# Editing a minibinder against a Bacillota ankyrin repeat protein

The starting design is an 88-residue helical minibinder directed at an ankyrin repeat domain-containing protein from Bacillota. All structures and outcomes here are computed predictions, with no binding measurements behind them.

Target sequence: MINERKMAKELLNAVWNKETERIEELLDFGADPNWIFNGYPILLHAVYTRNVDAVLAFLEAGAYHTEEALGFALENGIGEVVAALAPKGIVPKKKEVEPVFGSFPSRYSPLDYHPKVIRS

Starting binder: ESEEELDRRLLREILEKLGKIFSSILEDFFKLGISAKEISREEMRELFSIFRDRYKDLPLSEESKRIIDDKIDEKIDEFFEELEKRDQ

This is the structural model for those sequences.
């Protein structure tokens, strides 16, 4: 991986342009399937675009925001993603964990400013 | 806005959003030909439990929370009835 900023930009662009083959190439090349862009995991960006193949590619690559993705799809009425994720036996996550304060590592992409201290 | 007026407004907004969510998901299942067998009623109920957690901290009366729970169950039944009619 030579330039993470360029890879992150290409991954985000590929997601929003629904370029599934390009997403898979970038993931194979080491793009982080758990990167956060504009405060949202890339998996949720893929859910918003309704690209089920991209969502499944991120899961195969090790994306772990699955309960958030399914909740986001439900809240926004994205039935094709609900149909793809629900049969996989996704277990509702208890939300009582405070991941920002030591439970989970930050996975912010090089394009996203995300200090541990919350601002706006 | 009084506490009672806020409760009624939030309840109305939540019920409207639930209706839109179920309609949108149902429409997608119809458009894409997704089988009713892809998800069980229990799995659907578990999925919508996320909304119970989302709304638990809102200033809602216990009666309004019960109404929301009942509406979710009602919409799940309607969802599967519509899909089963299509599949016949």
């Amino acid at each position: 991986m030579i330039n993470e900023r360029k890879m992150a930009k290409e991954l985000l662009n590929a997601v929003w342009n629904k370029e599934t083959e390009r997403i898979e190439e970038l993931l194979d090349f080491g793009a982080d399937p758990n990167w956060i862009f504009n405060g949202y995991p890339i998996l949720l960006h893929a859910v918003y675009t309704r690209n089920v193949d991209a969502v499944l590619a991120f899961l195969e690559a090790g994306a772990y925001h699955t309960e958030e993705a399914l909740g986001f799809a439900l809240e926004n009425g994205i039935g094709e993603v609900v149909a793809a994720l629900a049969p996989k036996g996704i277990v509702p996550k208890k939300k009582e964990v405070e991941p920002v304060f030591g439970s989970f590592p930050s996975r912010y992409s090089p394009l996203d400013y995300h200090p541990k201290v919350i601002r706006s | 806005e009084s506490e009672e007026e806020l409760d009624r407004r939030l309840l109305r907004e939540i019920l409207e959003k639930l209706g839109k969510i179920f309609s949108s998901i149902l429409e997608d299942f119809f458009k894409l030909g997704i089988s009713a067998k892809e998800i069980s009623r229990e799995e659907m109920r578990e999925l919508f439990s996320i909304f119970r957690d989302r709304y638990k901290d809102l200033p809602l009366s216990e009666e309004s929370k019960r109404i929301i729970d009942d509406k979710i169950d009602e919409k799940i039944d309607e969802f599967f009835e519509e899909l089963e009619k299509r599949d016949q």

The binder lays two helices across the target. On helix 1, Ile21 meets target Glu75, while Ser24, Ile25 and Phe29 cover target Gly77, Gly79 and Ala83. Binder Asp28 forms a salt bridge with target Arg50, and binder Leu32 rests on target Glu80. From the connecting loop, Ile34 and Ile39 reach target Ala83 and Ala86. On helix 2, Leu47, Phe48 and Phe51 gather around target Leu74, and binder Arg54 pairs with target Glu75.

All edits are in the binder, and each variant is built on the running best.

## 1. L32H/E38M

Binder Leu32 lies against target Glu80, and binder Glu38, in the loop, grazes target Ala83. On this prediction, L32H/E38M would make binding weaker, so it is dropped.

His32 still meets target Glu80, and Met38 brushes target Ala83 and Pro87. However, binder Ser24 loses its hydrogen bond to target Gly77, and binder Ile25 leaves target Gly79. A less well seated helix 1 may be the cause.

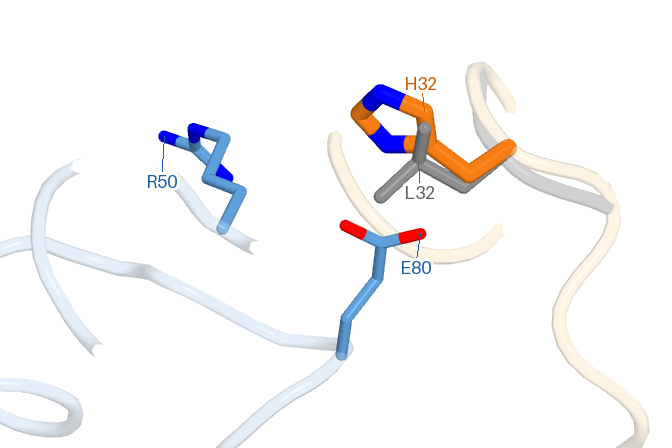
L32H near target Arg50 and Glu80, with the old binder overlaid on the new pose, the old side chain gray, the new orange and target residues blue. Here and below, any dashes link polar atoms that lie close in one sampled model; only those that persist from model to model count as bonds in the text.

## 2. S24K

Ser24, on binder helix 1, sits against target Gly77 and hydrogen-bonds to its backbone. If the binder is given S24K, it is expected to bind the target far worse. Serine stays.

No reliable bound arrangement emerges. Lysine is probably too long to replace a small hydroxyl-bearing residue so close to the target backbone.

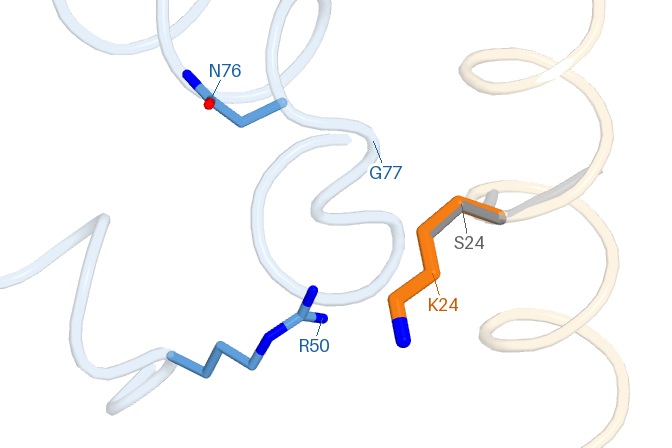
S24K overlaid on the earlier pose, with target Arg50, Asn76 and Gly77.

## 3. K20E

Lys20, also on binder helix 1, makes no lasting contact with the target. The K20E variant is predicted to bring no gain and no loss, and is not kept.

Glu20 is equally unengaged, which may explain why the charge reversal is tolerated. Binder Phe51 loses contact with target Leu74 at no evident cost.

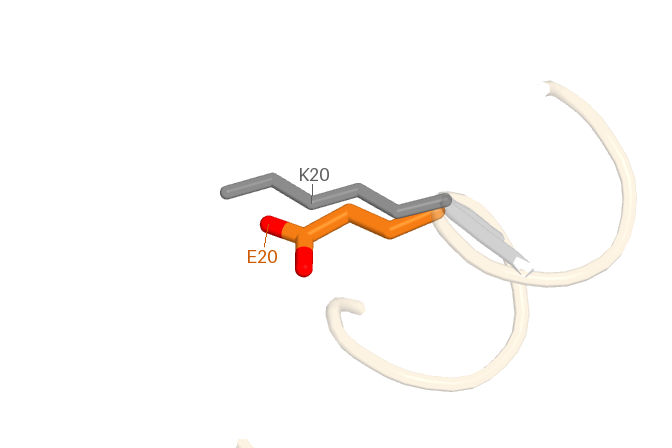
K20E, with no target residue near enough to draw.

## 4. I34W/F48Y

Ile34, in the binder's loop, touches target Ala83, and Phe48, on its helix 2, touches target Leu74. The I34W/F48Y change seems to do little to predicted binding, so the starting design remains the running best.

Both contacts survive, and Trp34 also reaches target Pro87. There appears to be room for these aromatics, but no net reward.

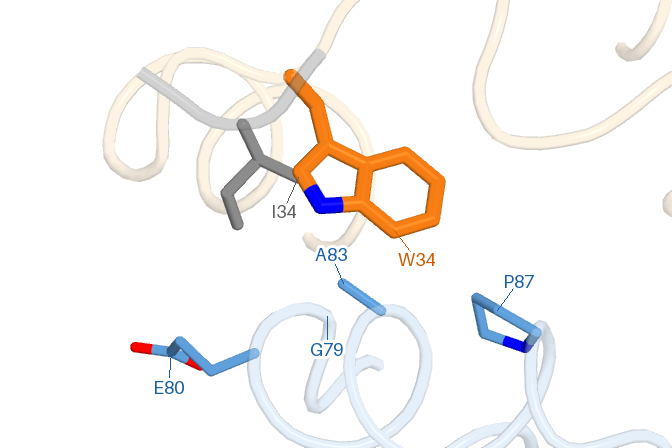
I34W with target Gly79, Glu80, Ala83 and Pro87.

## 5. I25S/F51H

Binder Ile25 covers target Gly77 and Gly79 from helix 1, while binder Phe51 meets target Leu74 and Glu75 from helix 2. Relative to the running best, I25S/F51H is predicted to bind far worse, and it is discarded.

The binder can no longer be placed with confidence. Making both residues smaller and more polar plausibly removes needed hydrophobic surface, though their effects cannot be separated.

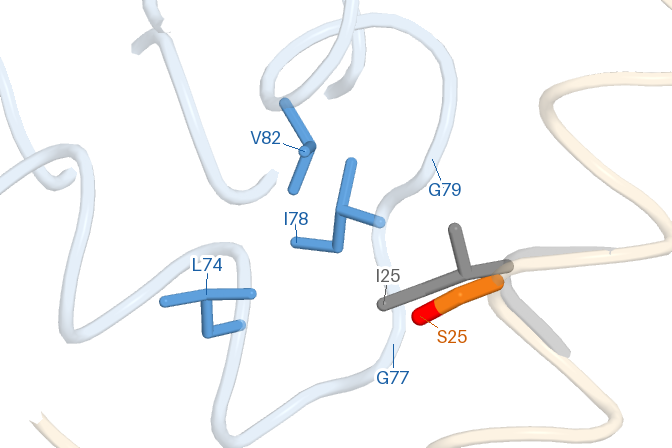
I25S overlaid on the earlier pose, with target Leu74, Gly77, Ile78, Gly79 and Val82.

## 6. E38A/E82K

Binder Glu38 skims target Ala83 from the loop, and Glu82, on binder helix 3, has no stable target partner. On this prediction, E38A/E82K would make binding stronger. It becomes the running best.

Ala38 lightly touches target Ala83 and Pro87, and Lys82 stays out of the interface, so the contacts do not explain the gain. A less negative binder may suit a site containing target Glu75 and Glu80, although K20E brought no such benefit.

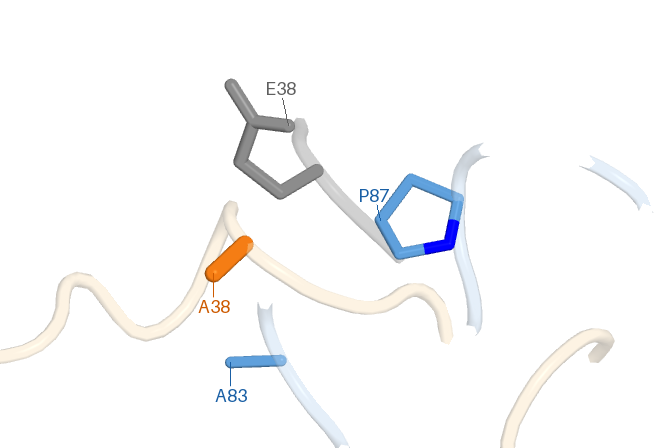
E38A with target Ala83 and Pro87.

## 7. I25V

Ile25, on binder helix 1, lies over target Gly77 and Gly79. If the binder is given I25V, it is expected to bind the target much worse, so isoleucine stays.

Val25 touches both glycines. Binder Phe51 leaves target Leu74, but that was harmless in variant 3, so the contacts offer little explanation. Because glycine has no side chain to fill a gap, losing even one carbon may loosen the fit.

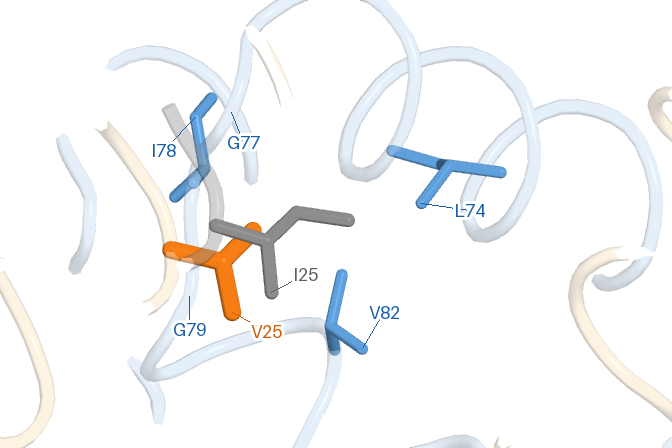
I25V with target Leu74, Gly77, Ile78, Gly79 and Val82.

## 8. D28N/F51R

Binder Asp28 pairs with target Arg50 and hydrogen-bonds to the backbone of target Gly79, close to the like charge of target Glu80. Binder Phe51 rests on target Leu74. The D28N/F51R variant is one to drop, with far weaker predicted binding.

The binder shifts. Asn28 touches target Gly79 and Glu80 without the salt bridge or hydrogen bond, Arg51 bonds to the backbone of target Glu75, and binder Ile25 leaves both glycines. Losing the charged anchor may contribute, but either edit could be responsible.

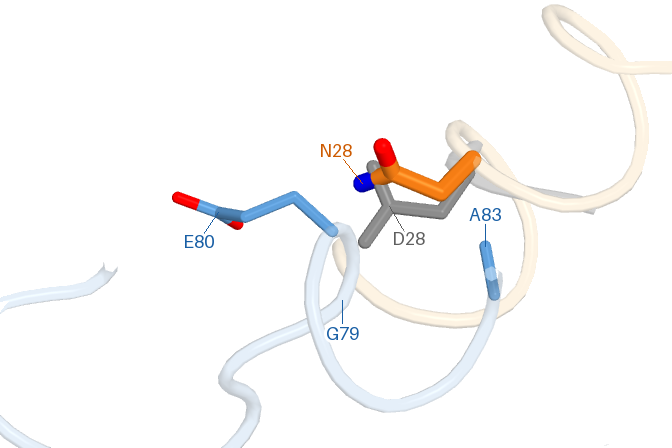
D28N with target Gly79, Glu80 and Ala83, the old binder overlaid on the new pose.

## 9. I21Y/L47M

In the running best, Ile21 on helix 1 touches target Leu74 and Glu75, and Leu47 on helix 2 touches target Leu70 and Leu74. The I21Y/L47M change seems to hurt predicted binding badly and is set aside.

The bound position becomes uncertain. A bulky tyrosine could crowd the region around target Leu74, or a flexible methionine could fill it less neatly.

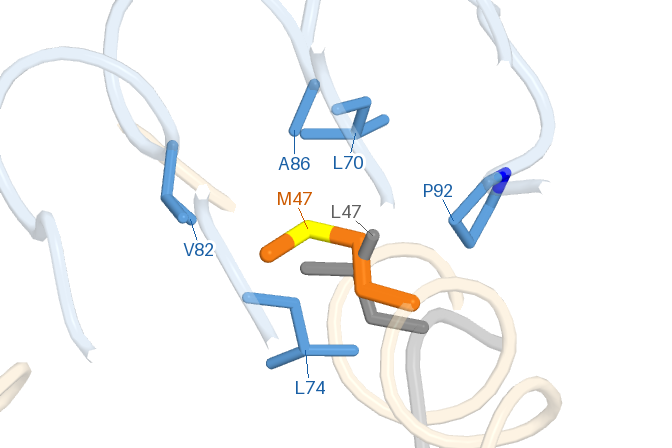
L47M with target Leu70, Leu74, Val82, Ala86 and Pro92.

## 10. D28Q/R54N

Binder Asp28 and Arg54 supply one salt bridge from each interface helix, to target Arg50 and Glu75 respectively. Relative to the running best, D28Q/R54N is predicted to bind much worse and is not adopted.

In a shifted pose, Gln28 lies on target Glu80 and Ala83, while Asn54 scarcely reaches target Glu75. Binder Ser24 and Ile25 no longer nestle against target Gly77. The lost charge pairs may have held the helices in register.

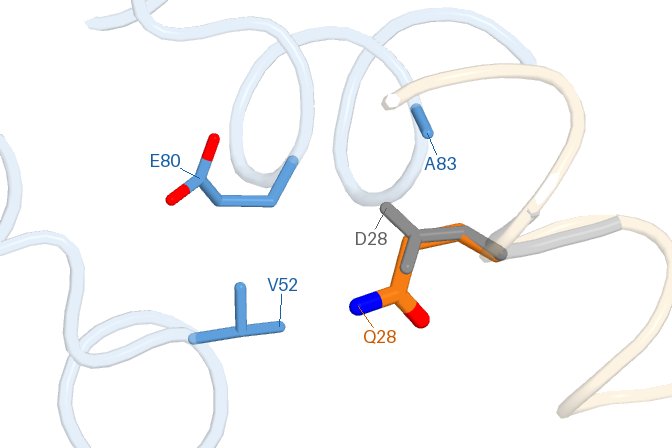
D28Q with target Val52, Glu80 and Ala83, the old binder overlaid on the new pose.

## 11. E46A/Y55A

Neither Glu46 nor Tyr55, both on binder helix 2, consistently touches the target. On this prediction, E46A/Y55A would make binding stronger, and both edits are carried forward.

Ala46 just reaches target Pro92, and Ala55 has no regular partner. Binder Leu47 gains contact with target Ala86, binder Phe51 leaves target Leu74, and binder Arg54 nears the like charge of target Lys94. The benefit is probably indirect: alanine favors helices and may help helix 2 settle.

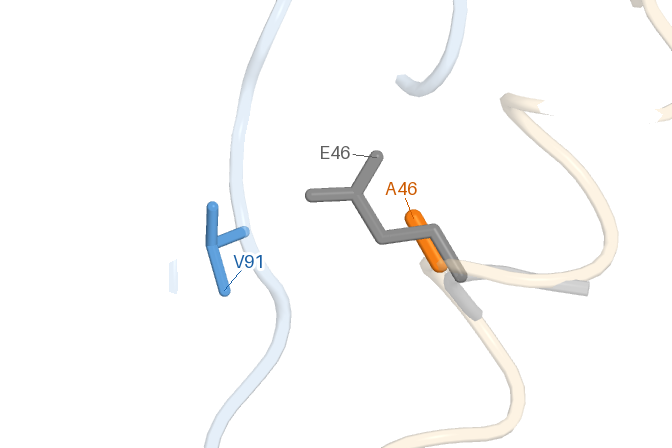
E46A with target Val91.

## 12. I25E/I34Y

Binder Ile25 covers target Gly77 and Gly79, and binder Ile34 now touches target Glu80 and Ala83. If the binder is given I25E/I34Y, it is expected to bind the target far worse. Neither edit is kept.

Glu25 ends up near target Glu80, and Tyr34 disengages. The binder moves, gaining contacts elsewhere but losing its Ser24 hydrogen bond and Asp28 salt bridge. A carboxylate probably fits poorly over bare backbone beside another acid, though the tyrosine may also contribute.

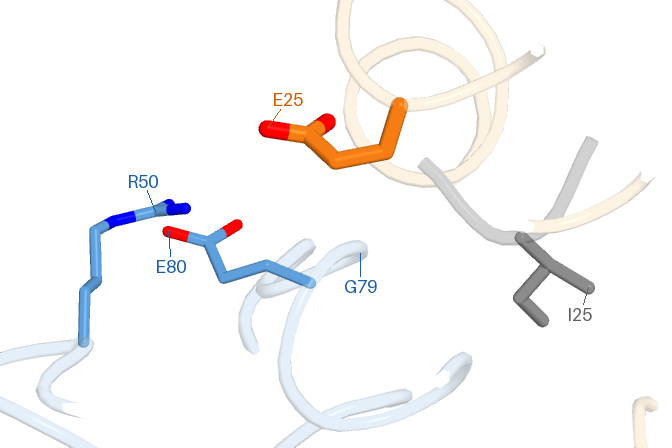
I25E with target Arg50, Gly79 and Glu80, the old binder overlaid on the new pose.

## 13. I34L

Ile34, in the binder's loop, rests against target Glu80 and Ala83. The I34L variant is dropped, since it is expected to bind much worse.

Leu34 only grazes target Gly79, Glu80 and Ala83. Moving the branch point apparently loosens the packing. Tryptophan kept contact and was tolerated in variant 4, so close contact may matter more than isoleucine itself.

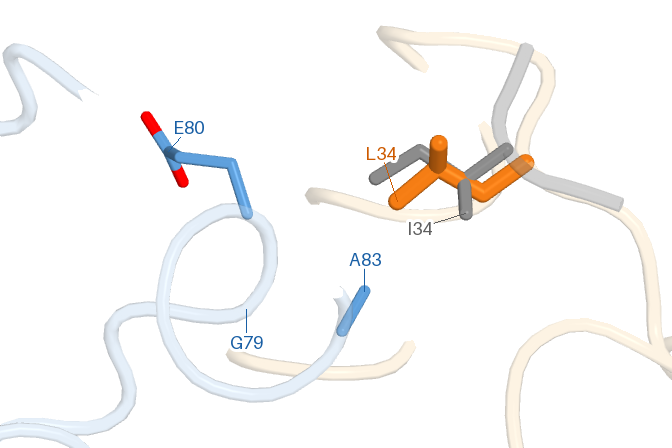
I34L with target Gly79, Glu80 and Ala83.

## 14. A46E

Binder Ala46 brushes target Pro92 from helix 2, and A46E restores the original glutamate. The change seems to do essentially nothing to predicted binding, so alanine remains.

Glu46 makes the same marginal contact. This suggests that Y55A supplied most of the gain in variant 11.

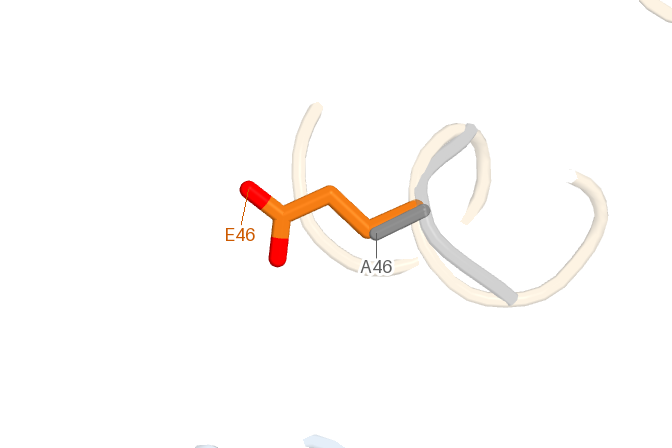
A46E, with no target residue within drawing range.

## 15. L47I

Leu47, on binder helix 2, now contacts target Leu70, Leu74, Ala86 and Pro92. Relative to the running best, L47I is predicted to bind better, and it takes over as the running best.

Ile47 keeps target Leu74, Ala86 and Pro92 but gives up target Leu70. No new contact accounts for the gain; isoleucine's shape may simply suit this hydrophobic patch.

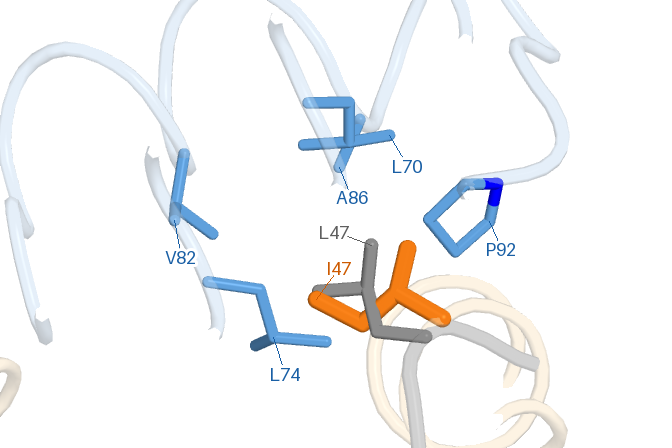
L47I with target Leu70, Leu74, Val82, Ala86 and Pro92.

## 16. S24N/E43Y

Binder Ser24 hydrogen-bonds to target Gly77, and Glu43, on binder helix 2, leans on target Pro87. On this prediction, S24N/E43Y would make binding far weaker, so it is discarded.

Asn24 touches target Gly77 without the hydrogen bond. Tyr43 bonds to the backbone of target Ala86 and Ile90, but the pose shifts, and binder Ile39 and Ile47 both leave target Ala86. The new bonds apparently cannot repay the disrupted fit.

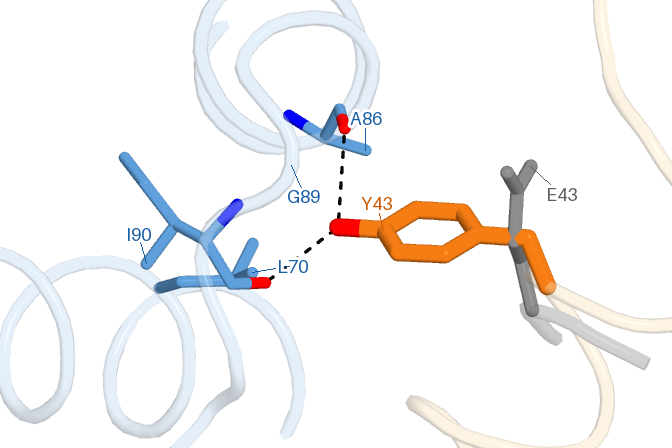
E43Y with target Leu70, Ala86, Gly89 and Ile90, the old binder overlaid on the new pose.

## 17. D28M/E43R

Binder Asp28 engages target Arg50 and Gly79, while binder Glu43 touches target Pro87. If the binder is given D28M/E43R, it is expected to bind the target much worse. The running best stands.

The prediction yields no dependable pose. Methionine cannot replace aspartate's salt bridge, a plausible cause, although the arginine's effect is not isolated.

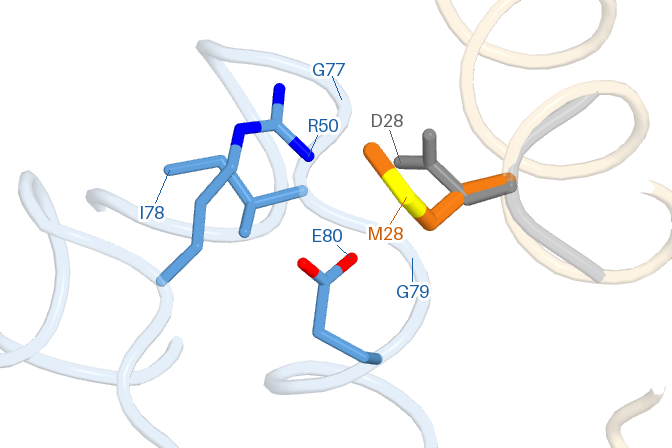
D28M overlaid on the earlier pose, with target Arg50, Gly77, Ile78, Gly79 and Glu80.

## 18. D28E

From helix 1, binder Asp28 reaches both target Arg50 and the backbone of target Gly79. Glutamate keeps the charge and adds one methylene. The D28E variant is one to drop, predicted to bind far worse.

Glu28 makes neither polar interaction and lies on target Glu80 and Ala83. As the binder shifts, its Ser24 parts from target Gly77. This single edit suggests that charge alone is insufficient: the carboxylate must sit at aspartate's distance from the helix.

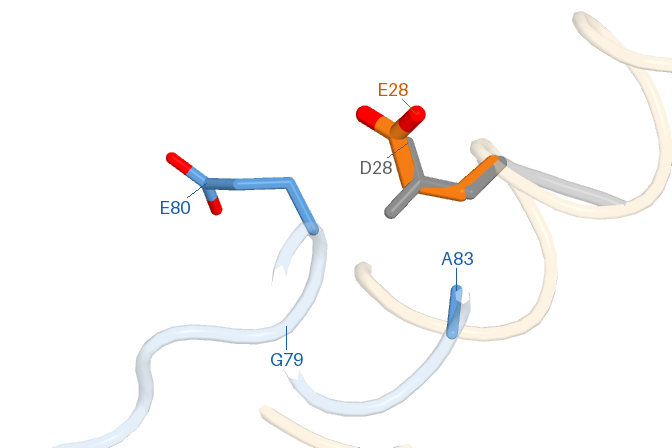
D28E with target Gly79, Glu80 and Ala83, the old binder overlaid on the new pose.

## The resulting design

The overall best is variant 15, which carries E38A/E46A/L47I/Y55A/E82K. It has a confidently modelled interface and is predicted to bind far better than the start.

Final binder: ESEEELDRRLLREILEKLGKIFSSILEDFFKLGISAKAISREEMRAIFSIFRDRAKDLPLSEESKRIIDDKIDEKIDEFFEKLEKRDQ

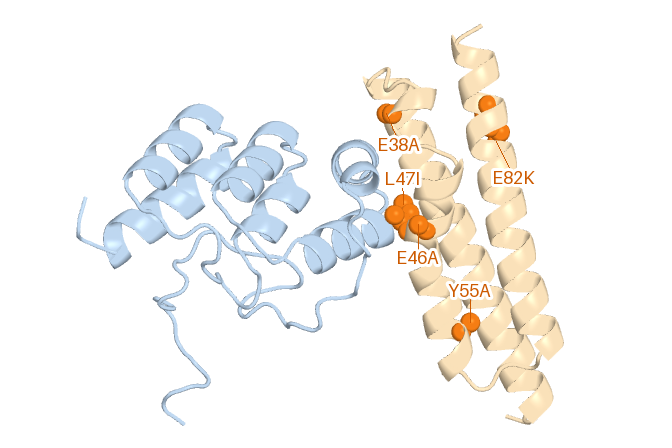
The whole final complex, with the target pale blue, the binder pale orange and side chains that differ from the start as orange spheres.

## What this target wants

The predictions favor a close fit between binder helix 1 and the exposed backbone at target Gly77 and Gly79. On the binder, that means a small hydrogen-bonding serine at 24, the full hydrophobic bulk of isoleucine at 25, and a short acidic aspartate at 28 to pair with target Arg50. Every variant altering one of these has much weaker predicted binding.

Around target Leu74, the favored design places hydrophobic binder residues at 21, 47 and 48, with isoleucine preferred to leucine at 47. It also keeps a closely fitting hydrophobic residue at 34, Phe51, and Arg54 for the salt bridge to target Glu75. Binder positions 21, 48, 51 and 54 were changed only in pairs of edits, so their individual needs are less certain.

Outside this core, the predictions favor alanine at binder position 55 and the E38A/E82K combination. They argue against lengthening binder residues 24 or 28, making 25 smaller or polar, and placing leucine at 34. Even a conservative substitution can carry a large predicted cost where the fit is this close.